# An antibody Fv against a Streptomyces amidase

The target is an N-acetylmuramoyl-L-alanine amidase from Streptomyces, or possibly one domain of it. Enzymes of this family cleave bacterial cell-wall peptidoglycan.

Target sequence: MVSLSNLRPGASNDDVRTVQQALIDQGHAIPSGPTGFFGEQTRTAYREEQLALGYAETEPDGIPGYASLSALGATGTT

Starting Fv: VH: EVQLVESGGGLVQPGGSLRLSCAASGYTFSKYEIHWVRQAPGKGLEWIGGIFIRFGSTIFSPKFKGRFTISADTSKNTAYLQMNSLRAEDTAVYYCARGSKLGILDYWGQGTLVTVSS VL: DIQMTQSPSSLSASVGDRVTITCRASSSVSSNLLHWYQQKPGKAPKLLIYSASTLQSGVPSRFSGSRSGTDFTLTISSLQPEDFATYYCQQFNRDTTFGQGTKVEIK

Computed backbone of the complex, before any changes:
Amino acid sequence: MVSLSNLRPGASNDDVRTVQQALIDQGHAIPSGPTGFFGEQTRTAYREEQLALGYAETEPDGIPGYASLSALGATGTT
Amino acid sequence: EVQLVESGGGLVQPGGSLRLSCAASGYTFSKYEIHWVRQAPGKGLEWIGGIFIRFGSTIFSPKFKGRFTISADTSKNTAYLQMNSLRAEDTAVYYCARGSKLGILDYWGQGTLVTVSS
Amino acid sequence: DIQMTQSPSSLSASVGDRVTITCRASSSVSSNLLHWYQQKPGKAPKLLIYSASTLQSGVPSRFSGSRSGTDFTLTISSLQPEDFATYYCQQFNRDTTFGQGTKVEIK
């Protein structure tokens, strides 16, 4: 079960690994792969996802939030 | 066709507990979210919380955290709202809704009435 | 969290009128996180517009959505009898907040 509190820069855990794989599945680069460590590669990939979602006005900072986590996990069409 | 059917509503005494079910069909359950929204008689919509099926994660309105919990059984395509320590002000119609990305609630059930009264 | 204030809380209008409903966010909300719903008495809400301006499938083109700063607007260009309902906006960011609703009634 992915917890948002486990998805912060510097964290190491299986929730980070799960999110890293979802970012890779969406086509974002994480050169080191799904390591389980939320480092700069992961933050960069996450920011790319936020930009693709239209975060330009608020906060494409690479930090997971509920809206971006929803978009990453809810892959069905509207 | 996408369908959501709530069940488990009814009359309950203050301090009691009730579990609502949201049976989903017509789509791939794990590709979407389930959210719970309530509406007191004559009032507006109030979001309770949701569950991201792929990640198993839940989010809650701060108002309901601690009293209400949300879960899902993916083998049954069903989400649940567990409500504890119920009060008269929890009297409402309770809807479940399918969430697509970004919190878009594109399909809703017809609702189930919960009445909290002595 | 972000508060959504709808205005007006109610309005009376005639068939054919142009109707405008506004939701103001207490702080910046991305357009793709703001959605509109229609609810008729005794029925569940129905998705009308998502991501500020995208019409849900089956929604007539007389409905449109727009944004200016922190103000999001739902417009009905020519009100029809079936449009008398209550309308809600919804933001989705760290949590979900609905506006308090705007009831559109027959004049």

The site centers on the target's helical stretch from Tyr66 to Gly73 and the tail that follows, ending at Thr78. The N-terminus and the helix bearing Ala22 and Asp25 lie on one flank, and the segment from Glu49 to Glu57 on the other.

All structures and outcomes here come from computational prediction, not from an assay. Numbering is sequential along each chain and follows no antibody scheme. Each variant is built on the current lead, initially the starting Fv, and compared with it.

## The heavy-chain loops over the central helix

The first variant combines heavy-chain E33Y, F52Y and I104L, and underperforms in silico by a wide margin. In the starting Fv, Glu33 hydrogen-bonds to target Ser70, Phe52 rests against target Tyr66, Leu69 and Ser70, and Ile104 only grazes the tail. The variant has no reliable pose. Two enlarged side chains may crowd the helix, but no single mutation can be blamed.

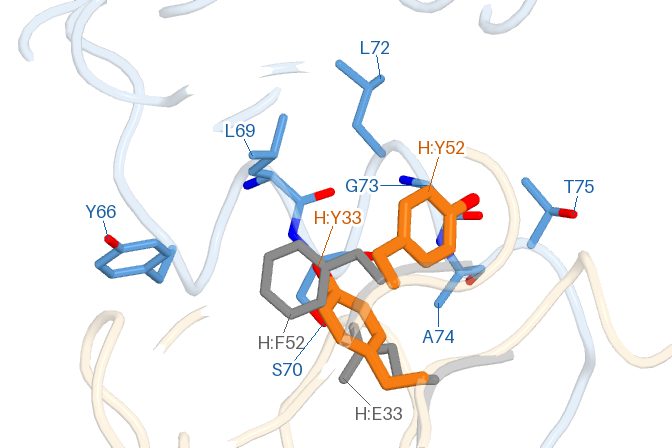
Heavy-chain F52Y and E33Y laid onto the starting pose near target Tyr66, Leu69 and Ser70, with old side chains gray, new ones orange and target residues blue. The close-ups each come from a single predicted structure, whose polar contacts are dashed; the text goes by what most predictions agree on, which may be fewer bonds.

With heavy-chain F52T and R54H, performance in silico is essentially unchanged. The smaller Thr52 leaves target Tyr66 and Leu69 and sits against Ser70 and Gly73. His54 keeps the contact with target Gly73 but loses arginine's salt bridge to Asp25 and its contacts with Ala22 and Leu72. The pose shifts, and new packing by heavy-chain Lys101 and light-chain Leu33 may offset the losses. The starting Fv remains the current lead.

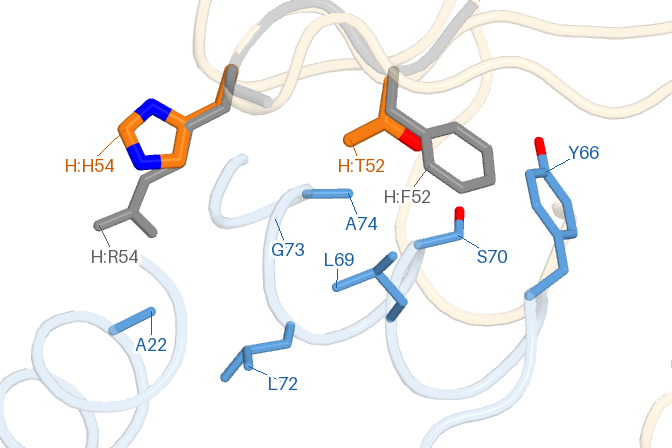
Heavy-chain F52T and R54H beside target Ala22, Tyr66, Ser70 and Gly73.

Heavy-chain E33N with light-chain V29H strongly outperforms the starting Fv in silico and becomes the current lead. Asn33 hydrogen-bonds to both the side chain and the backbone of target Ser70. Unlike glutamate, its neutral amide can donate a hydrogen bond to a carbonyl, which plausibly suits this uncharged patch. Heavy-chain Lys101 also gains a salt bridge to target Glu49, while a few peripheral contacts disappear. Light-chain position 29 makes no lasting contact before or after, so Asn33 is the likelier cause, though it is not tested alone.

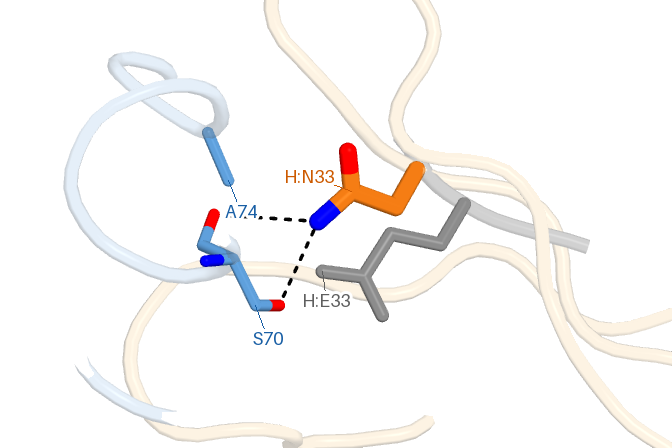
Heavy-chain E33N next to target Ser70 and Ala74.

Pairing heavy-chain K31S with F52N gives a variant that underperforms badly in silico. Ser31 preserves the backbone hydrogen bonds to target Thr75 and Gly76. Asn52 bonds to the backbone of target Ser70 and touches Gly73, but gives up the ring's packing on Tyr66 and Leu69. The pose moves, and heavy-chain Ser57 loses its bond to target Val2. The new polar contact apparently does not make up for the lost hydrophobic cover.

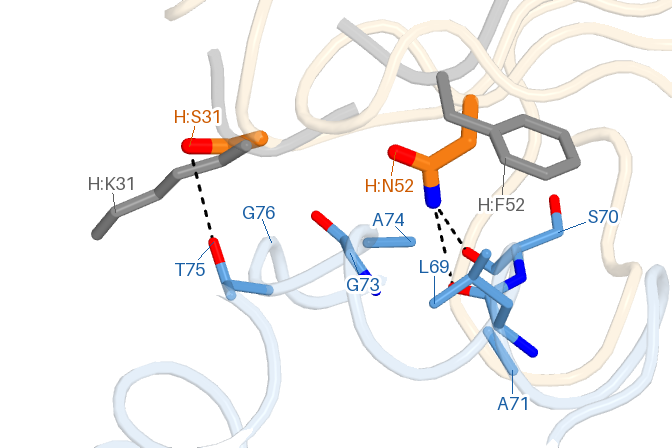
Heavy-chain F52N and K31S with target Leu69, Ser70, Gly73, Thr75 and Gly76.

## CDR-H2 and the N-terminal flank

Heavy-chain R54H together with G56P falls far below the current lead in silico. His54 again lacks the salt bridge to target Asp25. Pro56 makes a backbone hydrogen bond with target Val2, but heavy-chain Phe55 loses its own bond to that residue, and heavy-chain Phe52 comes off target Tyr66. Since an earlier variant tolerates His54, the suspicion is that replacing flexible glycine with proline distorts the loop.

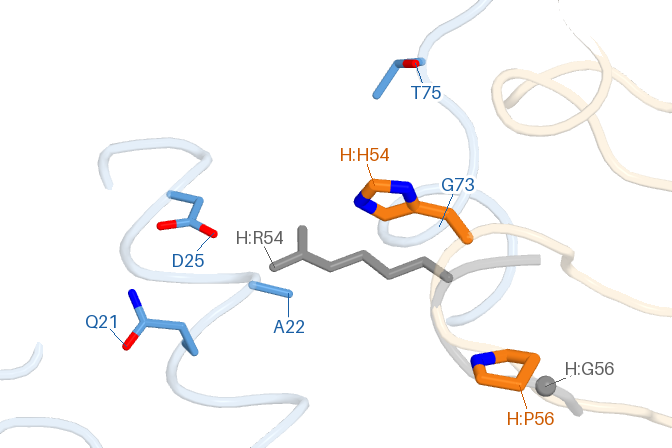
Heavy-chain R54H and G56P, shown with target Ala22, Asp25 and Gly73.

The next variant carries heavy-chain K31G and R54H plus light-chain F92I, and it too underperforms sharply in silico. In the current lead, Lys31 holds the target's tail through its backbone, Arg54 pairs with target Asp25, and Phe92 covers target Tyr66, Ala67 and Ser70. Three separate patches change at once, and without a credible pose their effects cannot be separated.

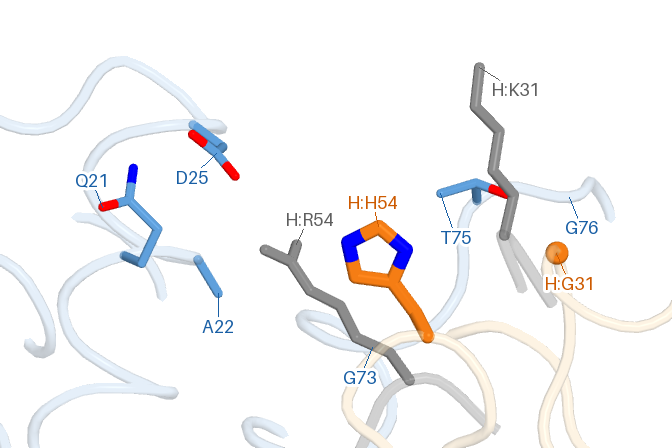
Heavy-chain K31G and R54H near target Asp25, Gly73, Thr75 and Gly76.

A large drop in silico follows heavy-chain F55M and S57K with light-chain N93F. Phe55 normally fills a hydrophobic pocket lined by target Val2, Thr18, Ala22, Leu69, Leu72 and Gly73. Ser57 bonds to the backbone of target Val2, and Asn93 hardly reaches the target. The variant's placement is uncertain, but flexible methionine may fill the pocket less well than a ring, and lysine puts a charge beside it.

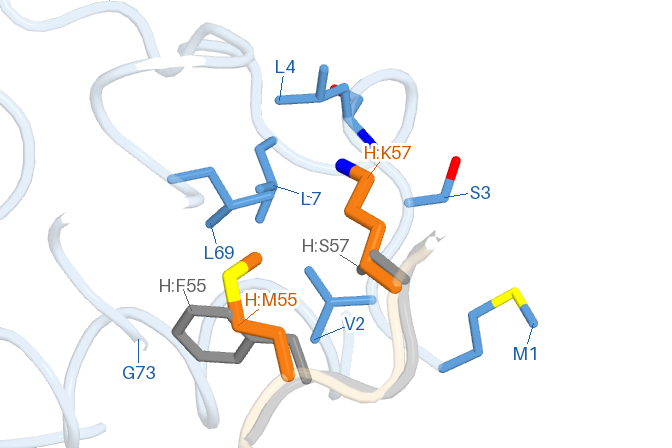
Heavy-chain F55M and S57K laid onto the current lead's pose near target Met1, Val2, Leu69 and Gly73.

## The light chain, CDR-H3 and neighboring contacts

Heavy-chain H35F with light-chain N93W performs on a par with the current lead in silico and is not kept. Position 35 stays marginal with either side chain. Trp93 reaches target Tyr55 and Glu59, and light-chain Ser30 gains a hydrogen bond to that glutamate, while heavy-chain Leu102 slips off target Leu53. This edge has room for a large ring, but the added contact brings no net benefit.

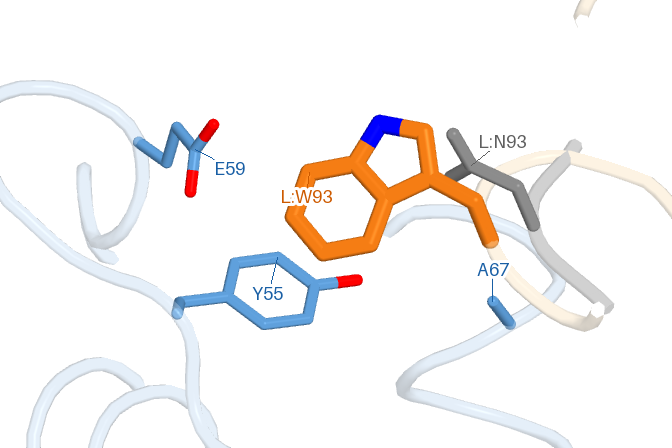
Light-chain N93W with target Tyr55, Glu59 and Ala67.

When heavy-chain F55Y is combined with K101I, the variant underperforms severely in silico. Tyrosine would bring a hydroxyl into the greasy pocket that Phe55 occupies. Isoleucine cannot reproduce the salt bridge from Lys101 to target Glu49, even if it could mimic lysine's packing on Leu53 and Ala71. No dependable pose emerges, and either mutation could be responsible.

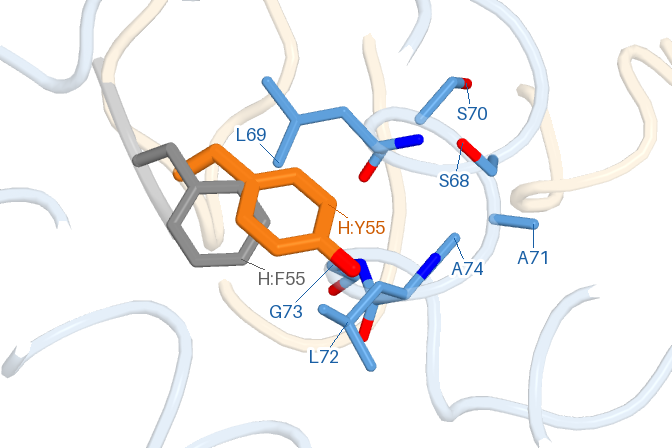
Heavy-chain F55Y laid onto the current lead's pose beside target Leu69, Leu72 and Gly73.

Light-chain Y50H and F92S together clearly underperform in silico. Framework residue Tyr50 lies against target Thr78, which histidine only brushes. Ser92 retains none of phenylalanine's packing on target Tyr66, Ala67 and Ser70. Both mutations shrink an aromatic side chain, so lost surface contact is a reasonable explanation.

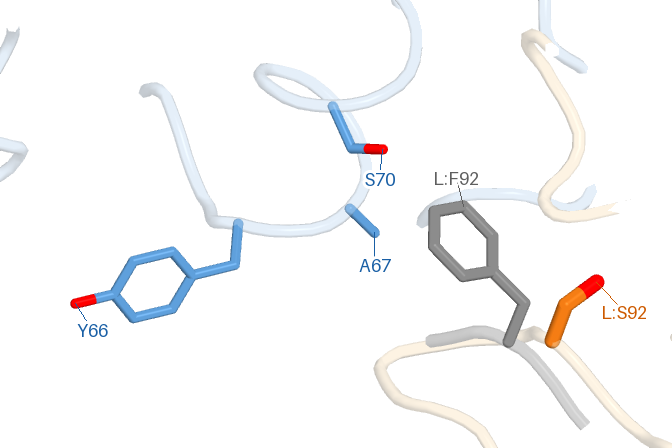
Light-chain F92S opposite target Tyr66, Ala67 and Ser70.

The variant with heavy-chain Y32E and light-chain L33D and Y50M fares far worse in silico than the current lead. Tyr32 normally lies along target Gly76 and Thr77 and bonds to the latter's backbone. Tyr50 supports target Thr78, and Leu33 just skims target Leu53. The variant has no trustworthy pose. It removes both rings from the tail and adds acids near an already acidic target, either of which could hurt.

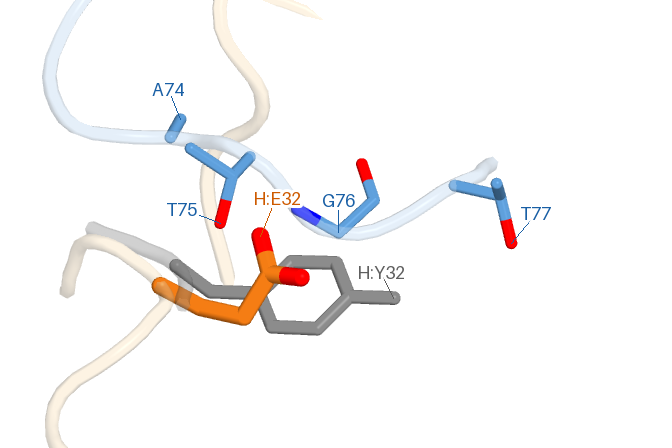
Heavy-chain Y32E laid onto the current lead's pose along target Ala74 to Thr77.

Heavy-chain K101I and L102E, both in CDR-H3, underperform heavily in silico. Lys101 and Leu102 both pack against target Leu53 in the current lead, and the lysine pairs with target Glu49. The mutations turn the loop tip from positive to negative and place a carboxylate where leucine meets a hydrophobic patch. That mismatch is an inference, as the model cannot place the variant with confidence.

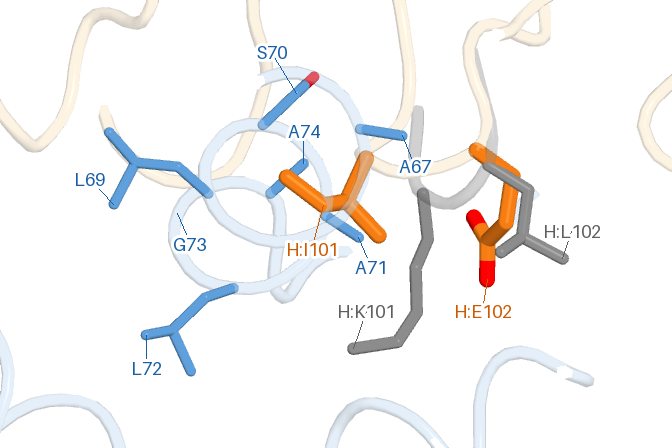
Heavy-chain K101I and L102E laid onto the current lead's pose near target Ala67, Ser70, Ala71 and Ala74.

Combining heavy-chain S57L and S100E with light-chain F92Y also produces a steep decline in silico. Leu57 gives up the hydroxyl that can bond to target Val2, Glu100 replaces a serine bonded to target Thr78, and Tyr92 adds a polar group to a ring lying on the central helix. With no reliable pose, the contacts do not reveal which matters.

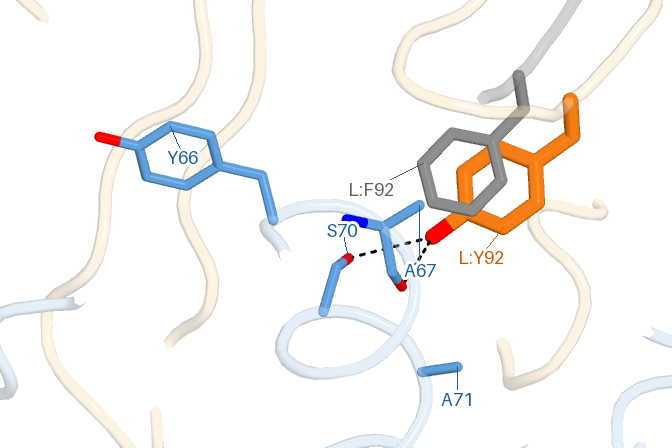
Light-chain F92Y beside target Tyr66, Ala67, Ser70 and Ala71.

## The hydrophobic pocket, central helix and rim

Heavy-chain F52Y with F55I underperforms by a long way in silico. Both phenylalanines touch target Leu69 in the current lead, and the variant yields no convincing pose. Isoleucine is hydrophobic but short and branched, so it may leave part of the pocket empty. However, Tyr52 also appears in an earlier variant that fares poorly and could share the blame.

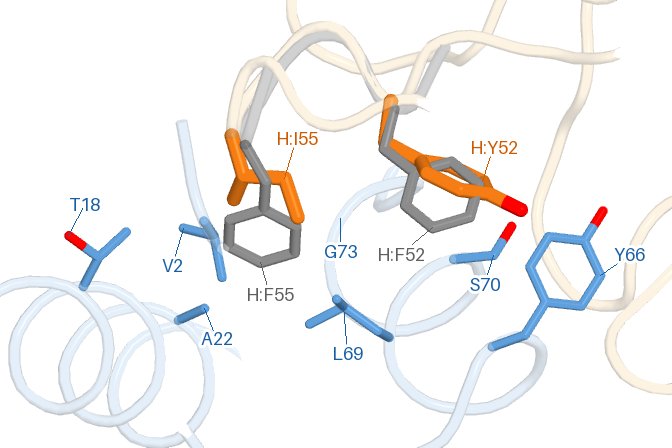
Heavy-chain F55I and F52Y laid onto the current lead's pose among target Val2, Thr18, Ala22, Tyr66 and Leu69.

Heavy-chain G99I and L102M make no appreciable difference in silico, so the current lead stands. Ile99 grazes target Ala74 just as glycine does, and Met102 has only a faint version of leucine's contact with target Leu53. Close packing at position 102 therefore seems dispensable.

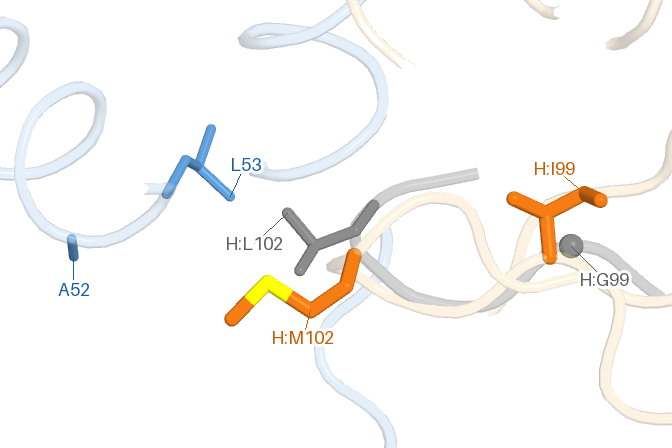
Heavy-chain L102M and G99I near target Ala52 and Leu53.

With heavy-chain K31R and R54F, the variant plainly underperforms in silico. Arg31 keeps the backbone bonds to the target's tail and adds packing on Gly76. Phe54 still touches target Gly73 but loses Ala22 and the salt bridge to Asp25. A nonpolar ring may suit that polar rim poorly, although the level result for an earlier His54 variant suggests the salt bridge is not essential.

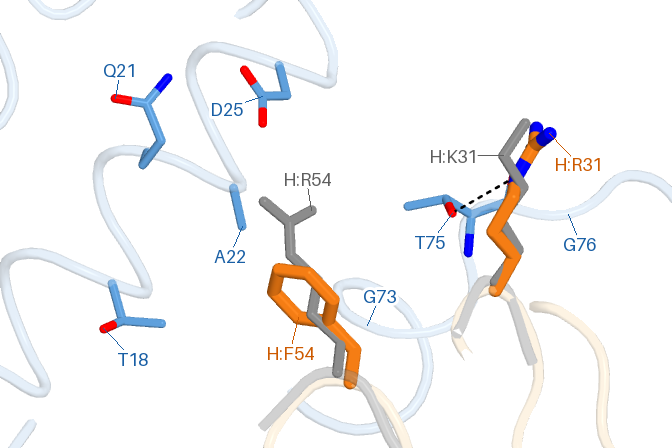
Heavy-chain K31R and R54F with target Ala22, Asp25, Gly73 and Gly76.

Heavy-chain K31S, F52N and S57V together outperform the current lead in silico and are all carried forward. Ser31 keeps its backbone bonds to the tail, and Asn52 bonds to the backbone at target Ser70 and Gly73. Val57 trades serine's bond to target Val2 for packing on Leu69 and Ser70. Light-chain Arg94 gains contact with target Tyr55 and Ala67, while heavy-chain Asn33 and Ser100 each lose a hydrogen bond.

Only S57V separates this variant from the K31S and F52N pair that fares so badly, so valine accounts for the turnaround in this background. It probably restores the hydrophobic cover on target Leu69 that is lost with heavy-chain Phe52.

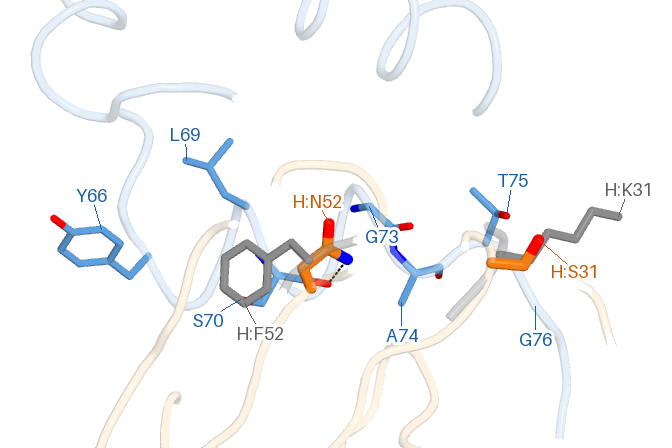
Heavy-chain F52N and K31S alongside target Tyr66, Leu69, Ser70, Gly73 and Gly76.

Heavy-chain L102V with the light-chain reversion H29V outperforms that new lead in silico, and both mutations are kept. Val102 just reaches target Leu53, where leucine no longer makes steady contact, and light-chain position 29 remains away from the target. The visible gain is at light-chain Asn93, which now packs on target Tyr55 and Ala56 and bonds to the Ala56 backbone. The mutated residues' own contacts do not explain the result, and the loops may simply settle differently.

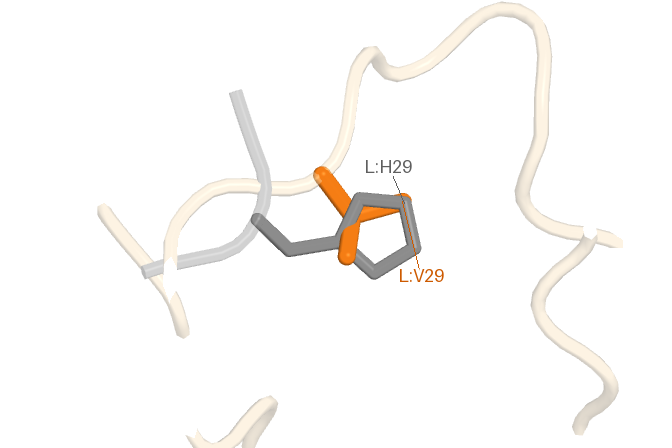
Light-chain H29V, with no target residue close enough to be drawn.

## What the predictions favor

This last variant is the best overall. It far outperforms the starting Fv in silico and has a confidently predicted interface. It carries heavy-chain K31S, E33N, F52N, S57V and L102V, with the original light chain.

Final Fv: VH: EVQLVESGGGLVQPGGSLRLSCAASGYTFSSYNIHWVRQAPGKGLEWIGGINIRFGVTIFSPKFKGRFTISADTSKNTAYLQMNSLRAEDTAVYYCARGSKVGILDYWGQGTLVTVSS VL: DIQMTQSPSSLSASVGDRVTITCRASSSVSSNLLHWYQQKPGKAPKLLIYSASTLQSGVPSRFSGSRSGTDFTLTISSLQPEDFATYYCQQFNRDTTFGQGTKVEIK

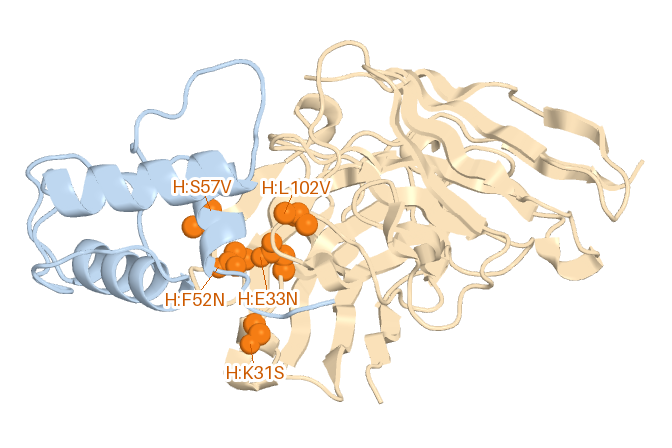
The final complex, with the target pale blue, the Fv pale orange and side chains that differ from the start as orange spheres.

Along the central helix, the predictions favor compact, neutral hydrogen-bond donors with hydrophobic cover beside them. Heavy-chain Asn33 and Asn52 engage the target backbone at Ser70 and Gly73, while heavy-chain Val57 and Ile59 cover target Leu69 and Tyr66. Asn52 is favored only in the company of Val57. Heavy-chain Phe55 fills the pocket between target Val2, Thr18 and Leu72. Every variant replacing it does badly, though each carries other mutations.

The target's tail is held by the backbone of heavy-chain residue 31 and by the rings of heavy-chain Tyr32 and light-chain Tyr50. On the acidic flank, the model favors basic and polar side chains. Heavy-chain Lys101 pairs with target Glu49, and light-chain Asn93 and Arg94 engage target Tyr55 through Thr58. Heavy-chain Arg54 is worth keeping, although its salt bridge is absent from the final model.

The predictions argue against new acidic side chains facing this site, proline at heavy-chain 56, tyrosine at heavy-chain 52, stripping light-chain aromatics and leaving target Leu69 with less cover. These cautions all rest on combined mutations, and any gain in affinity remains a prediction.